Client: Which surface does this nanobody cover? The target is annotated as proteasome lid subunit RPN8/RPN11, a JAMM-motif protein from Gammaproteobacteria.

Target sequence: MLSIRAGLLEAMLAQARRDHPLETCGIIAAPLGAKTAERLIAMDNASRSPTFFSFDPRQQLRVWRELDERDEECRVIYHSHTASVAYPSADDVRHAGDPNVHYVIVSTVPHSESPVRSFRIIDNKVTEESIHIVR

Starting nanobody: QLQLVETGGGLVKPGGSLRLSCVVSGFTFSNAINAWVRQAPGKELEWVSSINTDDGDTYYEDSVKGRFTISTDNAKNTLYLQMSSLKPEDTAVYYCARIEGLLGSSVYWGQGTQVTVSS

Computed backbone of the complex, before any changes:
């Protein structure tokens, strides 16, 4: 189960819709030891692609230093799919680097019934989990 | 245990040279981005240079191009920054950093080494 602060689902969707047809990406930080992911940080997609995302290393180094200074951790990595459902691709699974992170996929495909979904990716095995909204 | 340890900092006169080293232990040296970053007193962290272990491509911040060279020695698991034509503006704590995987969430930092460029 992934717990996130209210408003963050809407924020991810809004970012993804603004960037369509390019894949958007970002993270949600949580205080160390906290249950709830609280702070959304939009990241530039260095690939500038409709089918792939990557973080700019300069931005990533700066952002992760800020997490350390604030006693936060990267709880969620999210990105959008612009032409498919909110489910990890084979490339997403192959490139998932941290089994402790929650991977959230946002679909910008019109009329998607579940446009935002959360997954754990451990040893290339995908397991979907529920998202709990904390007001 | 995963560690990055910097050495080679010190006091040097303007126009001088230093070589920084970062020994990386507990990681596979491939499949990462290795970087040097610096922070001067009272200033924000500044990315200096990086090298992709996948293809060996190097990148430099504009103010250091032609003066600094990033390199690796895979046999020693060591990242280097050769600094030449040093200026007072290069005075900072220099950190090595490692981004695990191209899309990984993990960034690791060394403890930093002080470089002071002064007359």
């Amino acid at each position: 189960m992934l717990s996130i602060r209210a408003g963050l689902l809407e924020a991810m969707l809004a970012q993804a819709r603004r960037d369509h047809p390019l894949e958007t990406c970002g993270i949600i930080a949580a205080p160390l030891g906290a249950k709830t992911a609280e702070r959304l940080i939009a990241m530039d997609n260095a690939s500038r692609s409709p089918t792939f995302f990557s973080f700019d290393p300069r931005q990533q180094l700066r952002v992760w230093r800020e997490l350390d200074e604030r006693d936060e951790e990267c709880r969620v990595i999210y990105h959008s799919h612009t032409a498919s459902v909110a489910y990890p691709s084979a490339d997403d699974v192959r490139h998932a680097g941290d089994p402790n992170v929650h991977y959230v996929i946002v679909s910008t495909v019109p009329h998607s019934e579940s446009p935002v979904r959360s997954f754990r990716i451990i040893d290339n095995k995908v397991t979907e989990e529920s998202i709990h909204i904390v007001r | 245990q995963l560690q990055l340890v910097e050495t080679g900092g010190g006091l040097v006169k303007p126009g001088g040279s230093l070589r920084l080293s970062c020994v990386v232990s507990g990681f596979t040296f491939s499949n990462a981005i290795n970087a040097w970053v610096r922070q001067a007193p009272g200033k924000e962290l500044e990315w200096v240079s990086s090298i992709n272990t996948d293809d060996g491509d190097t990148y430099y911040e504009d103010s250091v191009k032609g003066r600094f060279t990033i390199s690796t020695d895979n046999a020693k698991n060591t990242l280097y920054l050769q600094m030449s034509s040093l200026k007072p503006e290069d005075t900072a704590v220099y950190y090595c950093a490692r981004i695990e995987g191209l899309l990984g969430s993990s960034v690791y930092w060394g403890q930093g080494t002080q470089v002071t460029v002064s007359s």

Consultant: It covers a helical face and neighbouring loops, with both aromatic and polar side chains. All structures and binding effects here are computed, not measured. Numbering runs sequentially along each chain, without an antibody scheme.

Client: The first trial is I99Q, in CDR3, where Ile99 rests against target Pro57, Gln60 and Leu61.

Consultant: Predicted binding is greatly reduced, and no reliable complex emerges. A polar amide probably suits this largely nonpolar patch poorly.

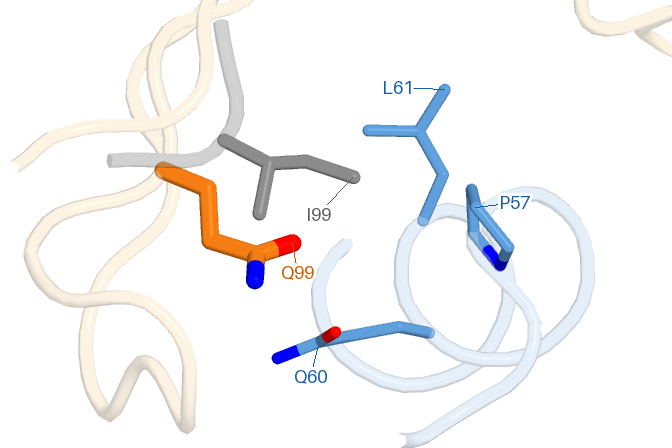
I99Q beside target Pro57, Gln60 and Leu61, with the old side chain gray, the new orange and target residues blue. Dashes in these pictures mark polar contacts in a single prediction; some don't hold up in repeat predictions, and the text doesn't count them.

Client: What about G104S? This CDR3 glycine only grazes target Gln60, His95 and Gly97.

Consultant: The mutation is predicted to be tolerated. Serine's backbone hydrogen-bonds to target Gln60, but without a clear gain the start remains the incumbent.

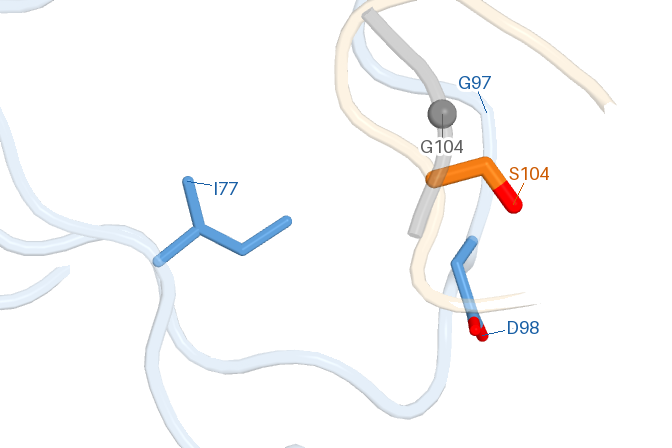
G104S near target Ile77, Gly97 and Asp98.

Client: In CDR1, Ile33 touches target Pro57. How does I33W fare?

Consultant: It is inferior by the score. Tryptophan meets the same proline, apparently adding bulk without finding another partner.

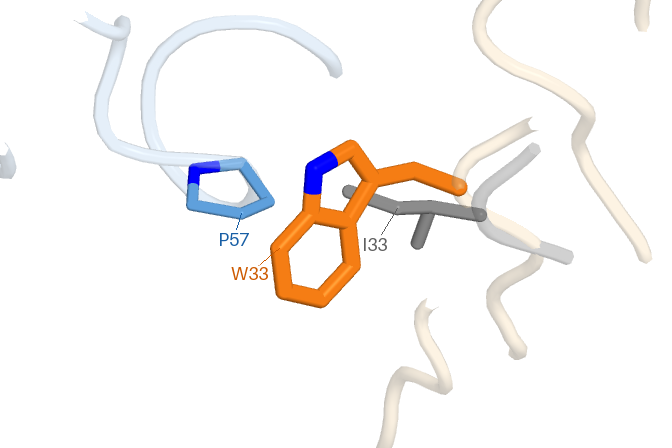
I33W beside target Pro57.

Client: And S105Y/V107M, in CDR3? Ser105 touches target Cys74 and hydrogen-bonds to Asp98 and, through its backbone, Trp64. Val107 lies against target Gln60 and Trp64.

Consultant: The pair is predicted to be severely damaging, leaving no dependable binding mode. Tyrosine may overfill serine's space, though either mutation could be responsible.

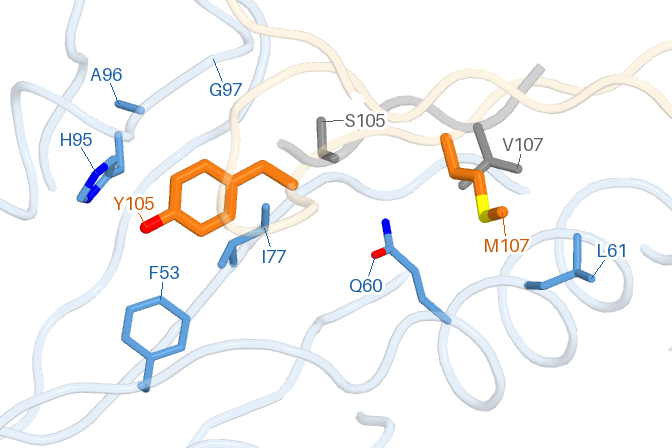
S105Y/V107M with target Phe53, Gln60, Leu61 and Ile77.

Client: I99W/G104T changes the isoleucine on target Pro57, Gln60 and Leu61, plus that lightly contacting glycine. What follows?

Consultant: Predicted binding is sharply reduced, and the nanobody cannot be placed with confidence. Tryptophan crowding the helix is plausible, but this trial cannot isolate it.

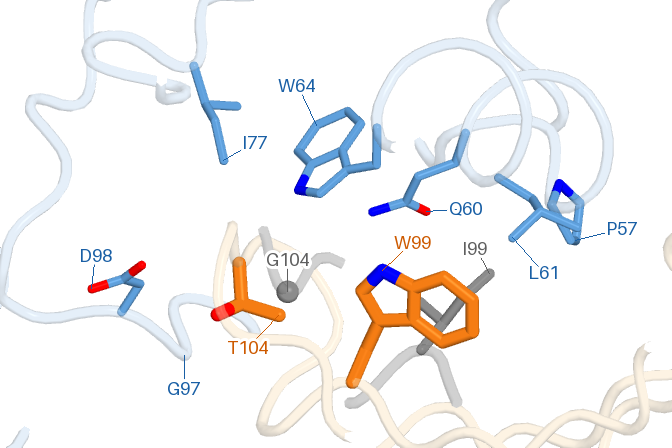
I99W/G104T with target Pro57, Gln60, Leu61 and Gly97.

Client: L103F/G104Y pairs the glycine with CDR3's Leu103, which sits among target Phe52, Phe53 and His95.

Consultant: That variant is far inferior by the score, with no trustworthy arrangement. Adjacent rings may be too bulky for this part of the loop.

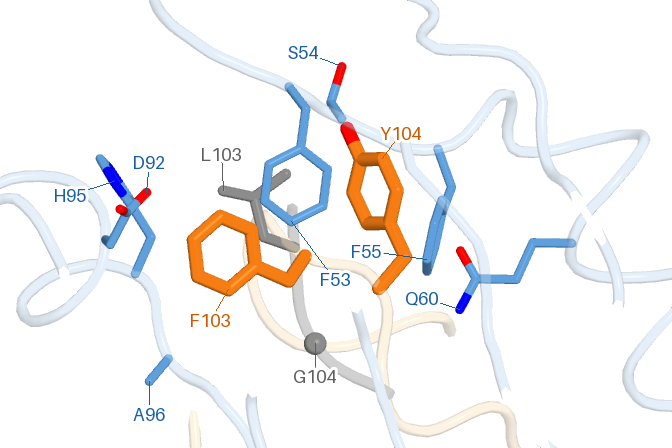
L103F/G104Y near target Phe53, Phe55, Gln60 and His95.

Client: What does V107E do to the valine's contact with target Gln60 and Trp64?

Consultant: It is predicted to be very damaging. No convincing complex forms, perhaps because burying a carboxylate costs too much lost hydration.

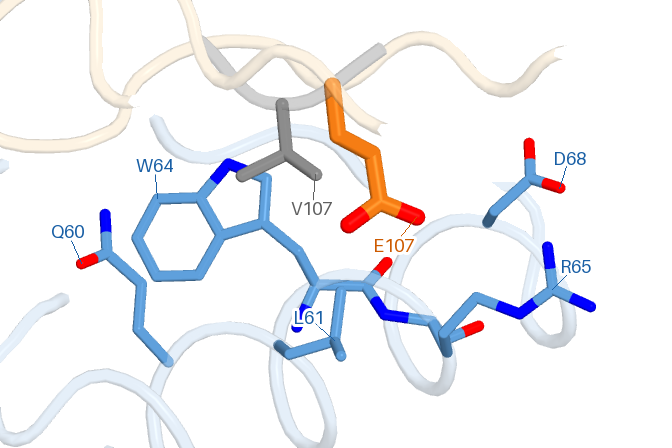
V107E near target Gln60, Leu61 and Trp64.

Client: S105A removes the hydroxyl from the serine contacting target Trp64, Cys74 and Asp98. The result?

Consultant: Predicted binding is improved, making this the incumbent. Alanine keeps the backbone bond to Trp64 and the Cys74 contact but loses the Asp98 bond, while binder Trp109 gains one to target Asp68. A small nonpolar group may suit this spot better than a hydroxyl that must shed water.

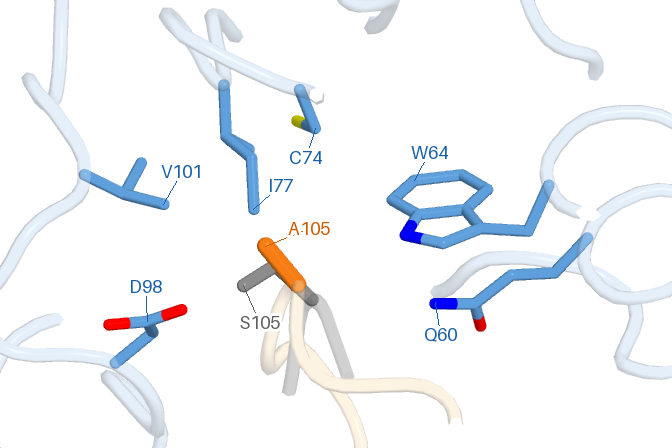
S105A among target Trp64, Cys74, Ile77 and Asp98.

Client: On that background, Leu103 touches target Phe53, Ser54 and His95, and Gly104's backbone bonds to target Gln60. What about L103H/G104S?

Consultant: The pair is predicted to be advantageous and is carried forward. His103 keeps contact with target Phe53 and His95 and hydrogen-bonds to Phe53's backbone, while its own backbone bonds to target Tyr103. Ser104 adds contact with target Gly97, and binder Trp109 loses its new bond. Since G104S alone was neutral earlier, histidine may matter more, although the background differs.

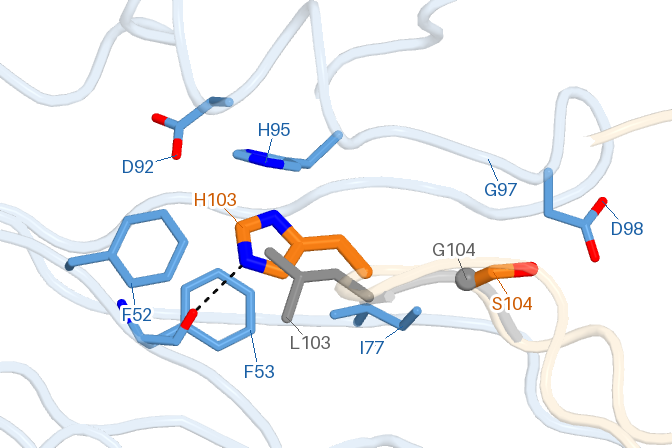
L103H/G104S with target Phe53, His95 and Gly97.

Client: I33K puts a charge where isoleucine meets target Pro57. Does that matter?

Consultant: Predicted binding is essentially unchanged, so Ile33 stays. Lysine keeps the proline contact and bonds to the backbone of target Phe55, a gain possibly offset by restraining its flexible chain.

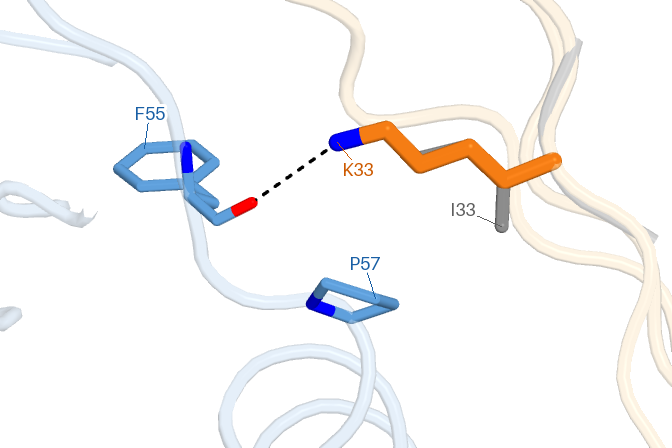
I33K beside target Phe55 and Pro57.

Client: And I33Y/H103Y, replacing that isoleucine and the histidine against target Phe53 and His95?

Consultant: By the score, it is inferior. Binder Tyr33 additionally reaches target Leu61, and the other tyrosine adds target Phe52 and Asp92, but binder Phe29 and Ser104 lose target Gly97. The larger rings may shift the loops.

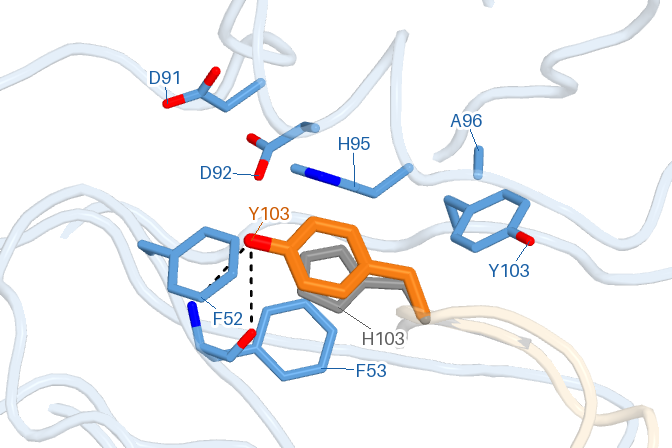
H103Y with target Phe52, Phe53, Asp92 and His95.

Client: Leu102, in CDR3, leans on target His95. How about L102I?

Consultant: It is predicted to be tolerated, without displacing the incumbent. Isoleucine adds target Phe52, and binder Ser104 and Ala105 gain bonds to target Asp98, while Ser104 loses target Gly97. The extra contacts bring no clear benefit.

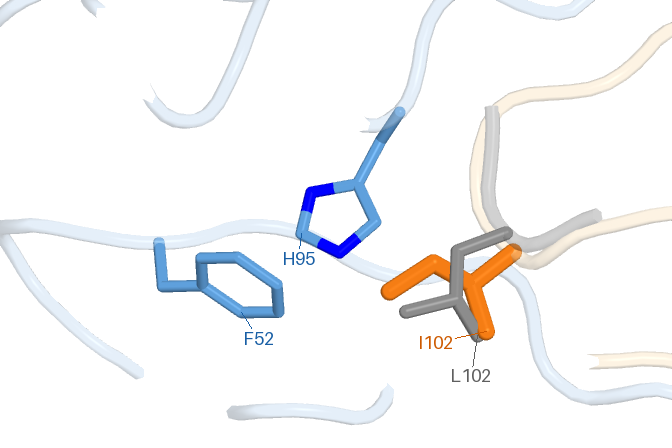
L102I beside target Phe52 and His95.

Client: I99V shortens the side chain on target Pro57, Gln60 and Leu61. What happens?

Consultant: Predicted binding is greatly reduced. Valine retains only Leu61, and new contacts from binder Trp47 and Tyr59 do not compensate. Isoleucine's reach along the helix seems important.

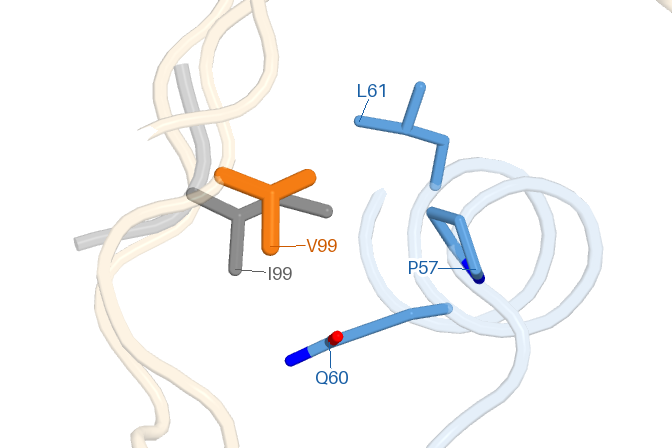
I99V with target Pro57, Gln60 and Leu61.

Client: S104T adds a methyl to the serine that touches target Gly97 and bonds through its backbone to Gln60.

Consultant: This is superior by the score and becomes the incumbent. Threonine makes the same contacts, and binder Ser106 loses a bond to target Asp98, so the contacts do not explain the gain.

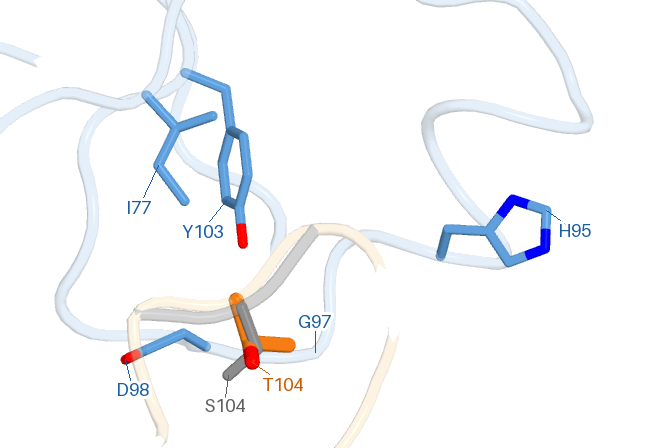
S104T near target Ile77, Gly97 and Asp98.

Client: What of H103W/V107M? His103 now touches target Phe52, Phe53 and His95, and Val107 still meets target Gln60 and Trp64.

Consultant: Together they are predicted to be strongly damaging. Tryptophan adds target Asp92 and methionine adds target Leu61, but binder Tyr95 loses target Arg65 and binder Ile99 loses target Pro57. Extra bulk at either position may unseat the nanobody from the helix.

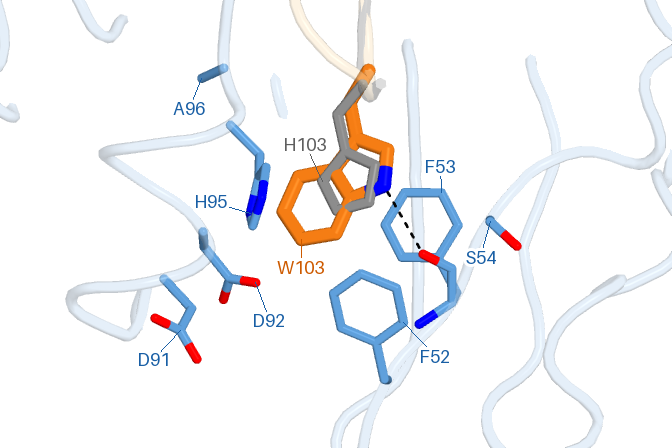
H103W among target Phe52, Phe53, Asp92 and His95.

Client: That histidine also bonds to target Phe53's backbone. How does H103I compare?

Consultant: It is far inferior by the score. Isoleucine still touches target Phe53 and His95, but the hydrogen bonds to target Phe53 and Tyr103 disappear. Leucine was workable here, so branching near the backbone may compound the loss of polarity.

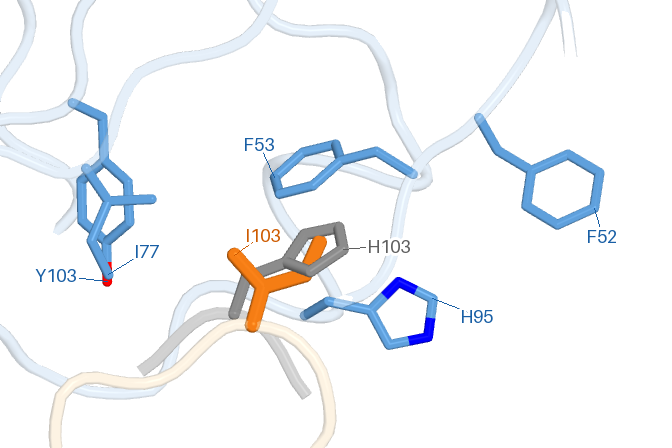
H103I with target Phe53, His95 and Tyr103.

Client: And F29N/H103Q, changing the same histidine along with CDR1's Phe29, which contacts target Gly97?

Consultant: Predicted binding is improved, and both mutations stay. Asn29 has no persistent target contact, while Gln103 keeps the bond to target Phe53's backbone and lies against Phe53 and His95. Binder Leu102 gains a backbone bond with target Phe55, and binder Thr104 and Ser106 bond to target Asp98, though some nearby packing is lost. CDR3 may settle better, but neither mutation can take sole credit.

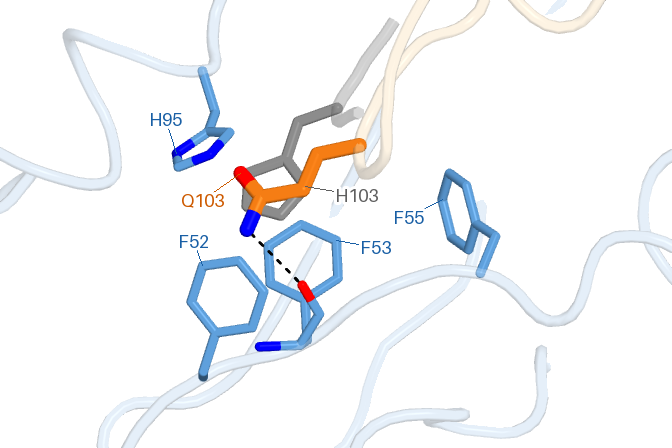
H103Q near target Phe52, Phe53, Phe55 and His95.

Client: Which design ranks highest overall?

Consultant: The one carrying F29N/L103Q/G104T/S105A, far superior to the start by the score, with a confidently predicted interface.

Its sequence: QLQLVETGGGLVKPGGSLRLSCVVSGFTNSNAINAWVRQAPGKELEWVSSINTDDGDTYYEDSVKGRFTISTDNAKNTLYLQMSSLKPEDTAVYYCARIEGLQTASVYWGQGTQVTVSS

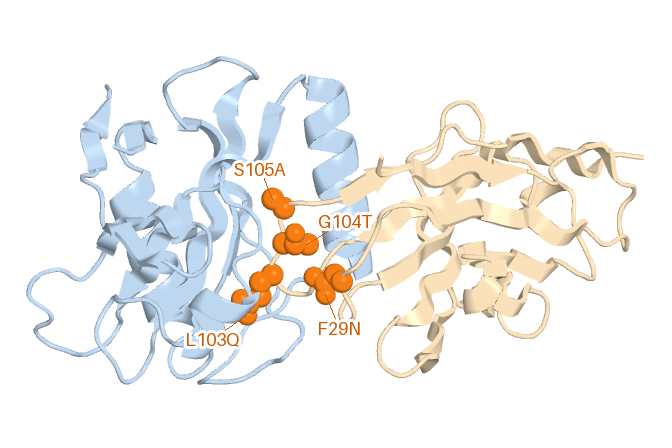
The final complex, with the target pale blue, the binder pale orange and side chains differing from the start as orange spheres.

Client: So what does this target want from a binder?

Consultant: The predictions favor closely fitted nonpolar side chains on the target helix spanning Pro57 to Trp64, especially binder Ile99 and Val107. Framework residues Leu45, Trp47, Tyr95 and Trp109 extend that coverage over target Arg58, Leu61 and Arg65.

In CDR3, they favor a moderately sized polar residue at 103, glutamine or histidine, that can bond to target Phe53's backbone. Threonine at 104 and alanine at 105 are preferred, joining Ser106 in bonding to target Asp98.

They argue against shortening Ile99 or making it polar, a negative charge at 107, isoleucine at 103 and tryptophan at 33. Every paired mutation bringing phenylalanine, tyrosine or tryptophan into CDR3 also ranks lower, even where it adds contacts.